Interviewer: The target is a DUF4433 domain-containing protein from Bacteroidota, with this sequence: MIENLTNSFRLYHVSENPSIKRFEPRPSPSHYESITSEVVFAITDKLLHNYLVPRDCPRVTFYSKHDTSQHDKEVFLSKNSSSYVVAVENKWREVIQQTTLYCYEFPTDNFALLDKGAGYYISYKTVTPISIRPVYDILNELLKRGVELRFLPTLLPLAQEISKSTLQFSLIGCVMRHQQQTKVT

The starting design is a 63-residue minibinder: MTEAEKLFEAMDEALLNGEMEKVEELREKYLAEHPEYDVLITNGKIDKDGKPAFDHILMPREQ

This is the structural model for those sequences.
Amino acid sequence: MIENLTNSFRLYHVSENPSIKRFEPRPSPSHYESITSEVVFAITDKLLHNYLVPRDCPRVTFYSKHDTSQHDKEVFLSKNSSSYVVAVENKWREVIQQTTLYCYEFPTDNFALLDKGAGYYISYKTVTPISIRPVYDILNELLKRGVELRFLPTLLPLAQEISKSTLQFSLIGCVMRHQQQTKVT
Amino acid sequence: MTEAEKLFEAMDEALLNGEMEKVEELREKYLAEHPEYDVLITNGKIDKDGKPAFDHILMPREQ
């Protein structure tokens, strides 16, 4: 068993807001007993790419794990390498190219595992970031991380098929209703 | 039962039935009234009966 306080436990939060000084715990209603109070969410470095798209951009993300069937690897993943995939709809390409994200690194103190497959940790205490890094070029960042960014006309067929698969997946954002109205003031 | 709990139960039913359009309609309905959240659905959880389940996480949008 590897000590989980190594670089594999580096924790992050991605935002379009460059000016966040502290992250206060806030409510997260859940019908599972994993969250007992107000929390700050963080994501691992391994799965940071799930959030390396504009905030309102719906995405289906997935990767193989040790018990993913060979059939599902062949159906859903590129045949030349096992990789992480972020799938988005074609209409988001220009927004992705124009968006700057800010990756806040968190100290790992006071964080507990919430969801291993999605890479989520929670803190019940206020978190002060130890650093902020701008991501000016989302596409290049995803490529450097070895992540396939997949553009599709629509996500619903993929979301339906991936939910039946043996891959580890996340469905992030609402794929039915993101046609516009993402104006930020 | 809270509005969120009703939502999550309906979404679980739709997911188990392979009804992704319904899942997304339910997410949209909730988020229209609660724009302070993002919704994540992921696999890898176990329900109270020991069966595979989905996790539904309402993540607060930062200020």

Where does it sit?

Designer: Its first strand pairs with the target strand around Leu171, its second helix lies by target Leu156, and its first helix and second strand meet the target loop carrying His31 and Tyr32. All structures and binding effects here are computed, not measured.

Interviewer: I'm tempted to drop I41F. Would I miss a better binder?

Designer: No, predicted binding is about the same. In the binder's first strand, Ile41 rests against target Leu171 and shares a backbone hydrogen bond with it. Phenylalanine keeps both contacts and reaches target Phe169, to no clear benefit. The start remains the running best.

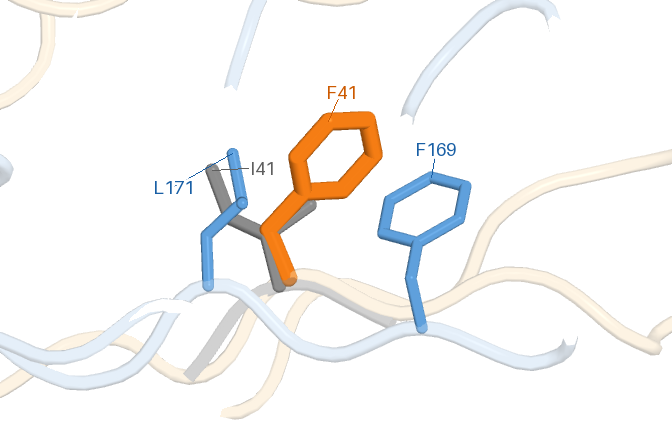
I41F beside target Phe169 and Leu171, with the old side chain gray, the new one orange and target residues blue. Here and below, any dashes link polar atoms that lie close in one sampled model; the description keeps to bonds found in a majority of the models.

Interviewer: Can the candidate with E5R and D12M out-bind the running best?

Designer: No, it is predicted to fall short. In the binder's first helix, Arg5 gains a hydrogen bond to target His31, but Met12 loses aspartate's bond to target Tyr32. Binder Phe8 and Met20 also lose packing. Neither change can be blamed alone, and neither stays.

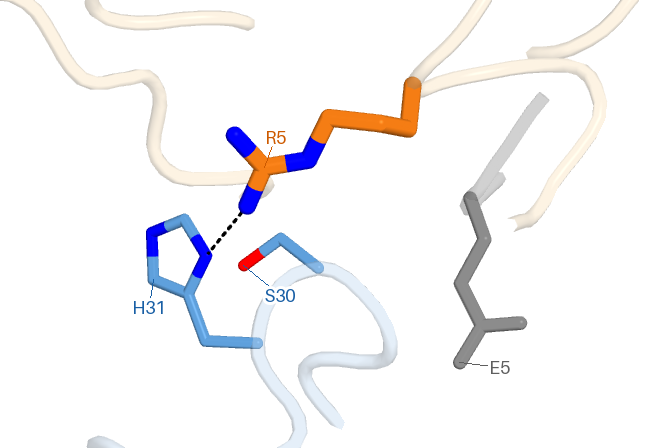
E5R beside target Ser30 and His31.

Interviewer: Would binding be better or worse after F54K?

Designer: Neither, it is expected to be similar. Lysine in this second-strand position still lies against target Phe169, and trades a hydrogen bond with target Tyr32 for one to the backbone of target Ser163. Its long hydrocarbon stem may stand in for the ring. The binder keeps Phe54.

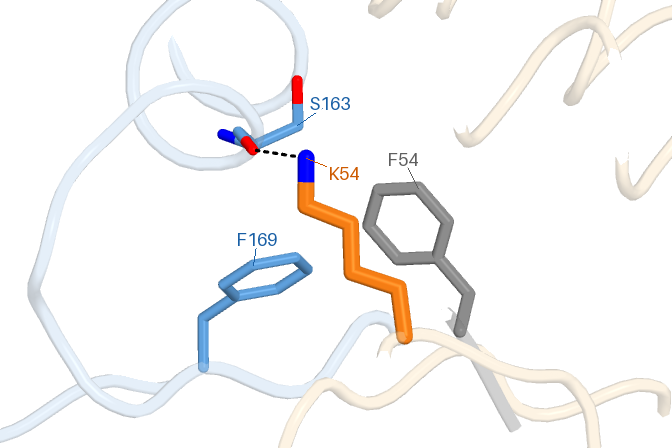
F54K beside target Ser163 and Phe169.

Interviewer: Would dropping A53E mean missing a better binder?

Designer: No, modelled binding is much the same, so it goes. Binder Ala53, in the second strand, only grazes target Tyr32, and glutamate finds no lasting partner for its charge.

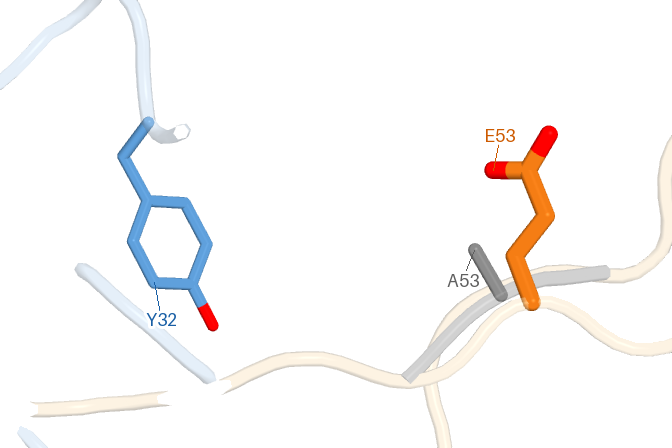
A53E beside target Tyr32.

Interviewer: Can K45R beat the running best?

Designer: No, the prediction is a tie. Binder Lys45, in the first strand, hydrogen-bonds to the backbone of target Leu114, while arginine makes no stable contact. That suggests the bond contributes little. Lysine stays.

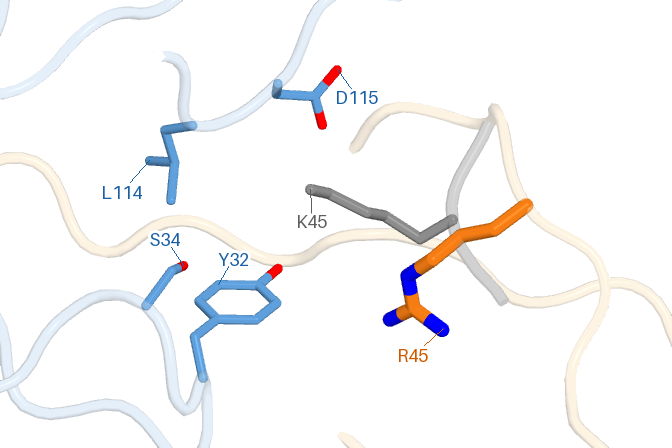
K45R beside target Tyr32, Ser34, Leu114 and Asp115.

Interviewer: Is binding better or worse with M20K and L31Y?

Designer: Far worse, by prediction, so both are discarded. In the binder's second helix, Met20 nestles among target Leu156, Ala159, Gln160 and Leu171, while binder Leu31 has no regular target contact. Burying a charge in that largely hydrophobic patch is a plausible cause, but the candidate cannot be placed reliably, and the tyrosine may contribute.

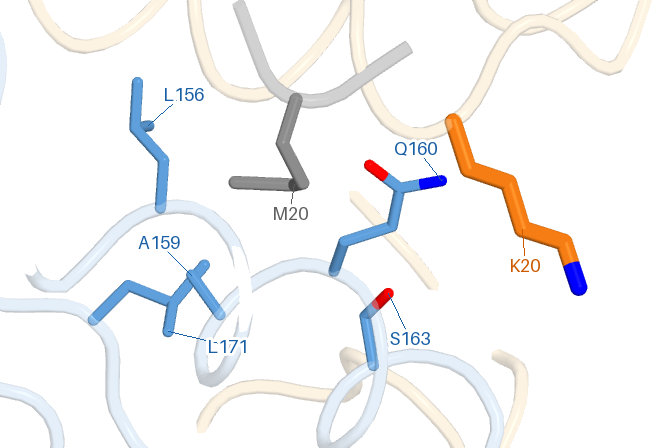
M20K, laid onto the earlier design's pose, beside target Leu156, Ala159, Gln160, Ser163 and Leu171.

Interviewer: Suppose I leave D55N off the panel. Do I lose a better binder?

Designer: Yes, keep it; it is predicted to bind better. Binder Asp55, in the second strand, puts a negative charge near target Asp115. Asparagine is similar in size but neutral, and it touches that aspartate and hydrogen-bonds to it. Relief of repulsion probably helps. This becomes the running best.

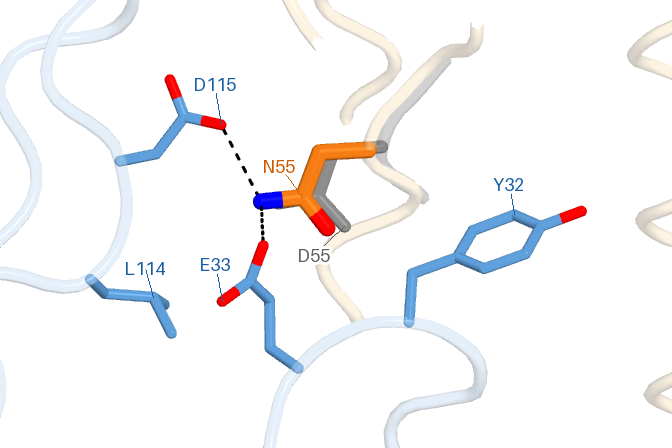
D55N beside target Tyr32, Glu33, Leu114 and Asp115.

Interviewer: Can L15A with N43G out-bind it?

Designer: No, computed binding declines, so neither is kept. Binder Asn43, in the first strand, packs against target Gln168 and Phe169 and hydrogen-bonds along that stretch. Glycine retains only its backbone bonds, and its flexibility may loosen the strand. In the binder's first helix, Ala15 also loses leucine's light touch on target Ser163 and Leu171, so the cost may be shared.

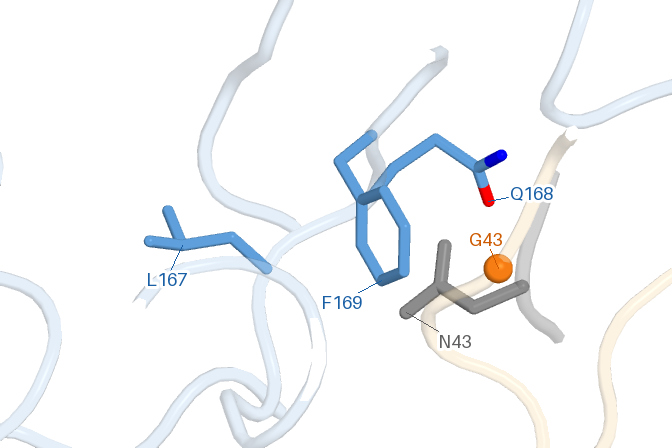
N43G beside target Leu167, Gln168 and Phe169.

Interviewer: Would the binder bind better or worse after E9S?

Designer: Neither, according to the prediction. Binder Glu9, in the first helix, only brushes target His31, and the shorter serine has no persistent contact, so there seems little to lose. The running best stands.

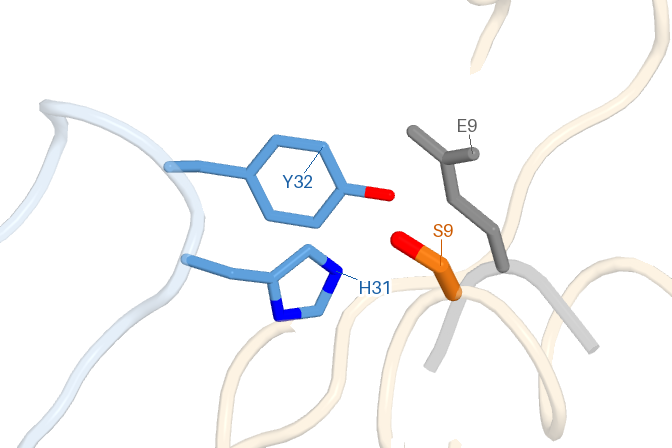
E9S beside target His31 and Tyr32.

Interviewer: I'm tempted to skip E24D with V39F. Would I miss an improvement?

Designer: No, expected binding is about level. In the binder's second helix, Asp24 lies against target Cys174, Val175 and Met176 as glutamate does, adding a hydrogen bond to that methionine's backbone. Binder Phe39, in the first strand, gains a backbone bond to target Gly173. The extra bonds bring no evident gain, and neither change is adopted.

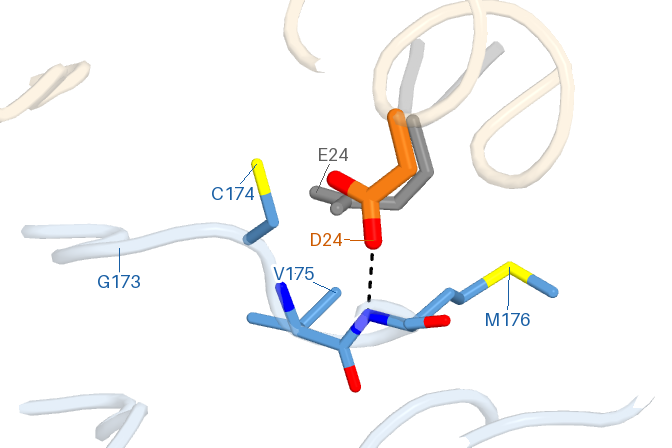
E24D beside target Gly173, Cys174, Val175 and Met176.

Interviewer: Can F8A out-bind the running best?

Designer: No, they tie in the prediction. Alanine in the binder's first helix still touches target His31, and binder Ala4 gains contact with target Pro29. The ring appears dispensable, though it stays.

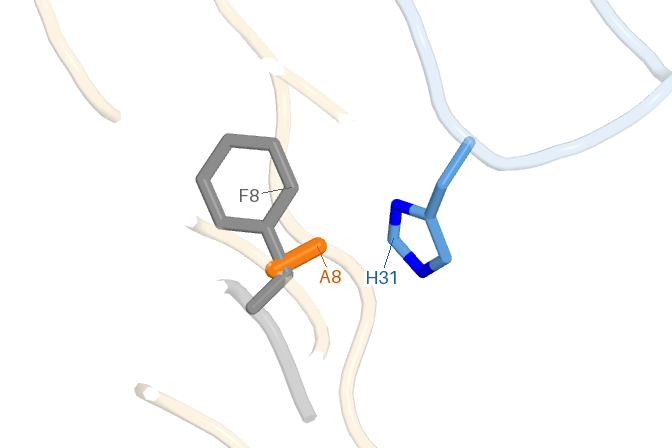
F8A beside target His31.

Interviewer: Better or worse after D38E and M59K?

Designer: Neither, modelled binding is similar. In the binder's first strand, Glu38 loses aspartate's salt bridge to target Arg55. In its second, Lys59 rests on target Phe41 and Tyr120 as methionine does, presumably through its hydrocarbon stem. The two effects can't be separated, and neither change is carried forward.

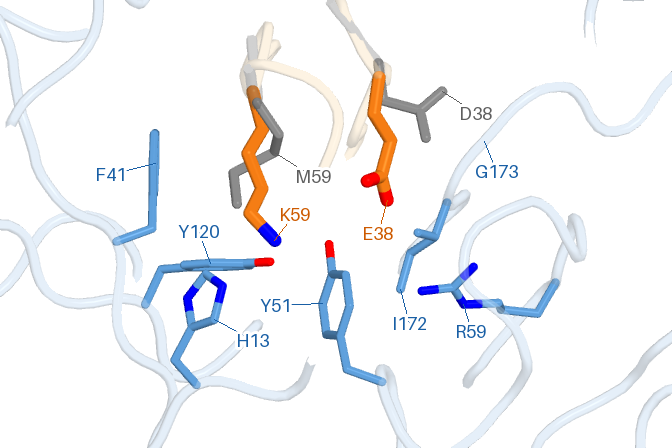
M59K and D38E among target His13, Phe41, Tyr51, Arg59, Tyr120, Ile172 and Gly173.

Interviewer: If I drop E24W with I41V, do I miss a better binder?

Designer: Yes, predicted binding improves, making this the running best. Binder Trp24 gives up glutamate's hydrogen bond to target Val175 but reaches target Leu156 and Ala159, a nonpolar surface that should suit a large ring. Binder Val41 keeps isoleucine's contacts with target Leu171. The contacts point toward tryptophan, but the changes come together. Binder Asn55 also loses its bond to target Asp115.

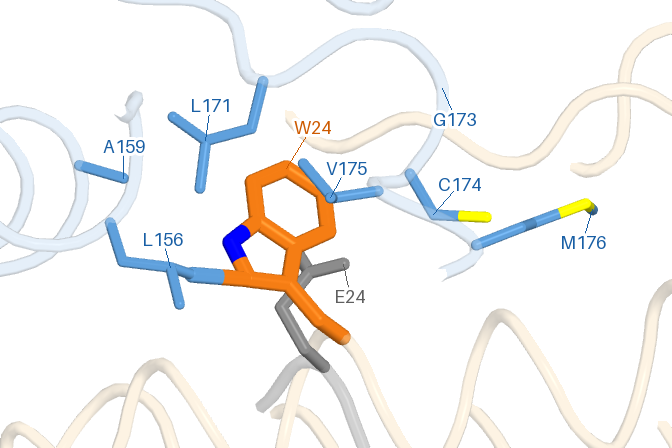
E24W beside target Leu156, Ala159, Cys174 and Val175.

Interviewer: Can V41I with R61Y out-bind that design?

Designer: No, it is expected to fall short. Binder Ile41 contacts target Leu171 just as valine does. In the binder's second strand, Tyr61 removes a like charge near target Arg55 but forfeits arginine's salt bridge to target Asp56. Binder Arg27 also lets go of target Leu171. Either loss could matter, and both changes are set aside.

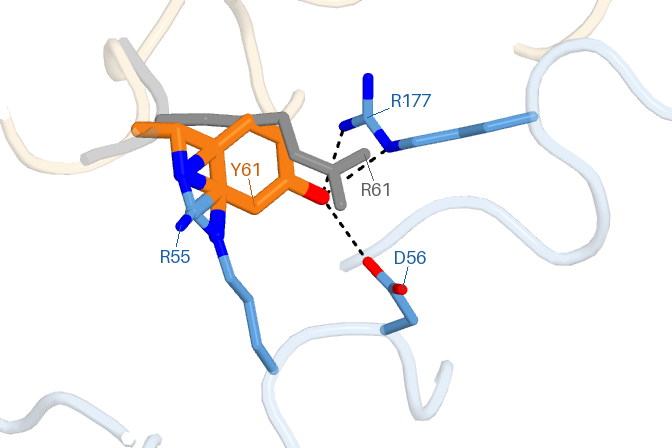
R61Y beside target Arg55, Asp56 and Arg177.

Interviewer: Would binding be better or worse after W24A?

Designer: Worse, the prediction says. Alanine touches target Val175 but lacks tryptophan's reach to target Leu156, Ala159 and Cys174. This single change supports the idea that the ring's packing matters, so binder Trp24 stays.

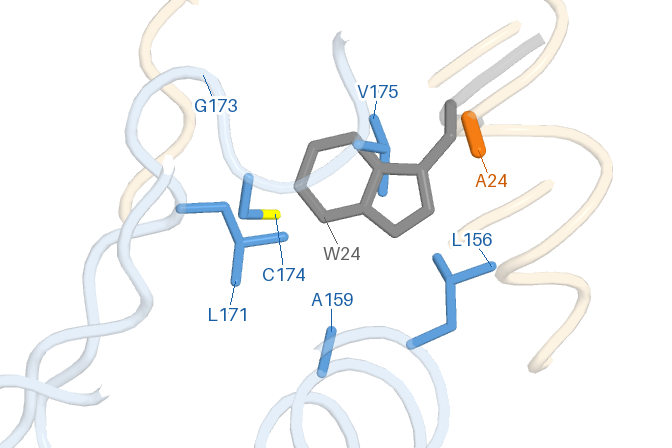
W24A beside target Leu156, Ala159, Cys174 and Val175.

Interviewer: I'm tempted to drop V39T. Would that cost me a better binder?

Designer: Yes, keep it; computed binding improves. Binder Val39 shares a backbone hydrogen bond with target Gly173. Threonine only skims target Arg55, Ile172 and Gly173, and the bond passes to binder Leu40, while binder Val41 gains packing against target Ile172. A polar, strand-friendly side chain may let the strand settle differently, though its own contacts don't explain the gain.

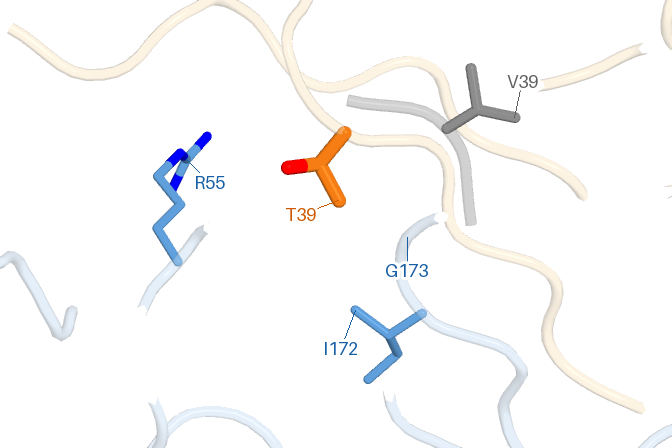
V39T, with the old binder laid onto the new pose, beside target Arg55, Ile172 and Gly173.

Interviewer: Which design is best overall?

Designer: The one carrying E24W, V39T, I41V and D55N. It has a confidently modelled interface and is predicted to bind far better than the start: MTEAEKLFEAMDEALLNGEMEKVWELREKYLAEHPEYDTLVTNGKIDKDGKPAFNHILMPREQ

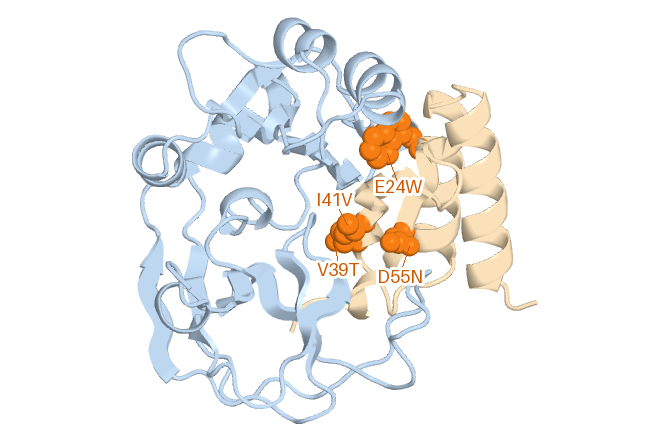
The final complex, with the target pale blue, the binder pale orange and side chains that differ from the start as orange spheres.

Interviewer: What does this target want from a binder?

Designer: The predictions favor a paired strand with hydrophobic packing on either side. Binder Leu40, Thr42 and Gly44 make backbone bonds to target Gly173, Leu171 and Phe169 respectively, a pairing shifted by one residue from earlier designs. Within that strand, they favor threonine over valine at 39, and Val41 rests on target Tyr120 and Ile172. Binder Met20 and Trp24 supply large nonpolar side chains around target Leu156, while binder Ile57 and Met59 cover target Phe41 and Tyr120. Binder position 55 does better with a neutral amide than an acid.

The predictions argue against shrinking binder Trp24 to alanine. Less certainly, since these come from paired changes, they discourage a charge at binder position 20, glycine at 43, and removing the binder's Asp12 or Arg61. The single changes at binder positions 8, 9, 45, 53 and 54 make little predicted difference.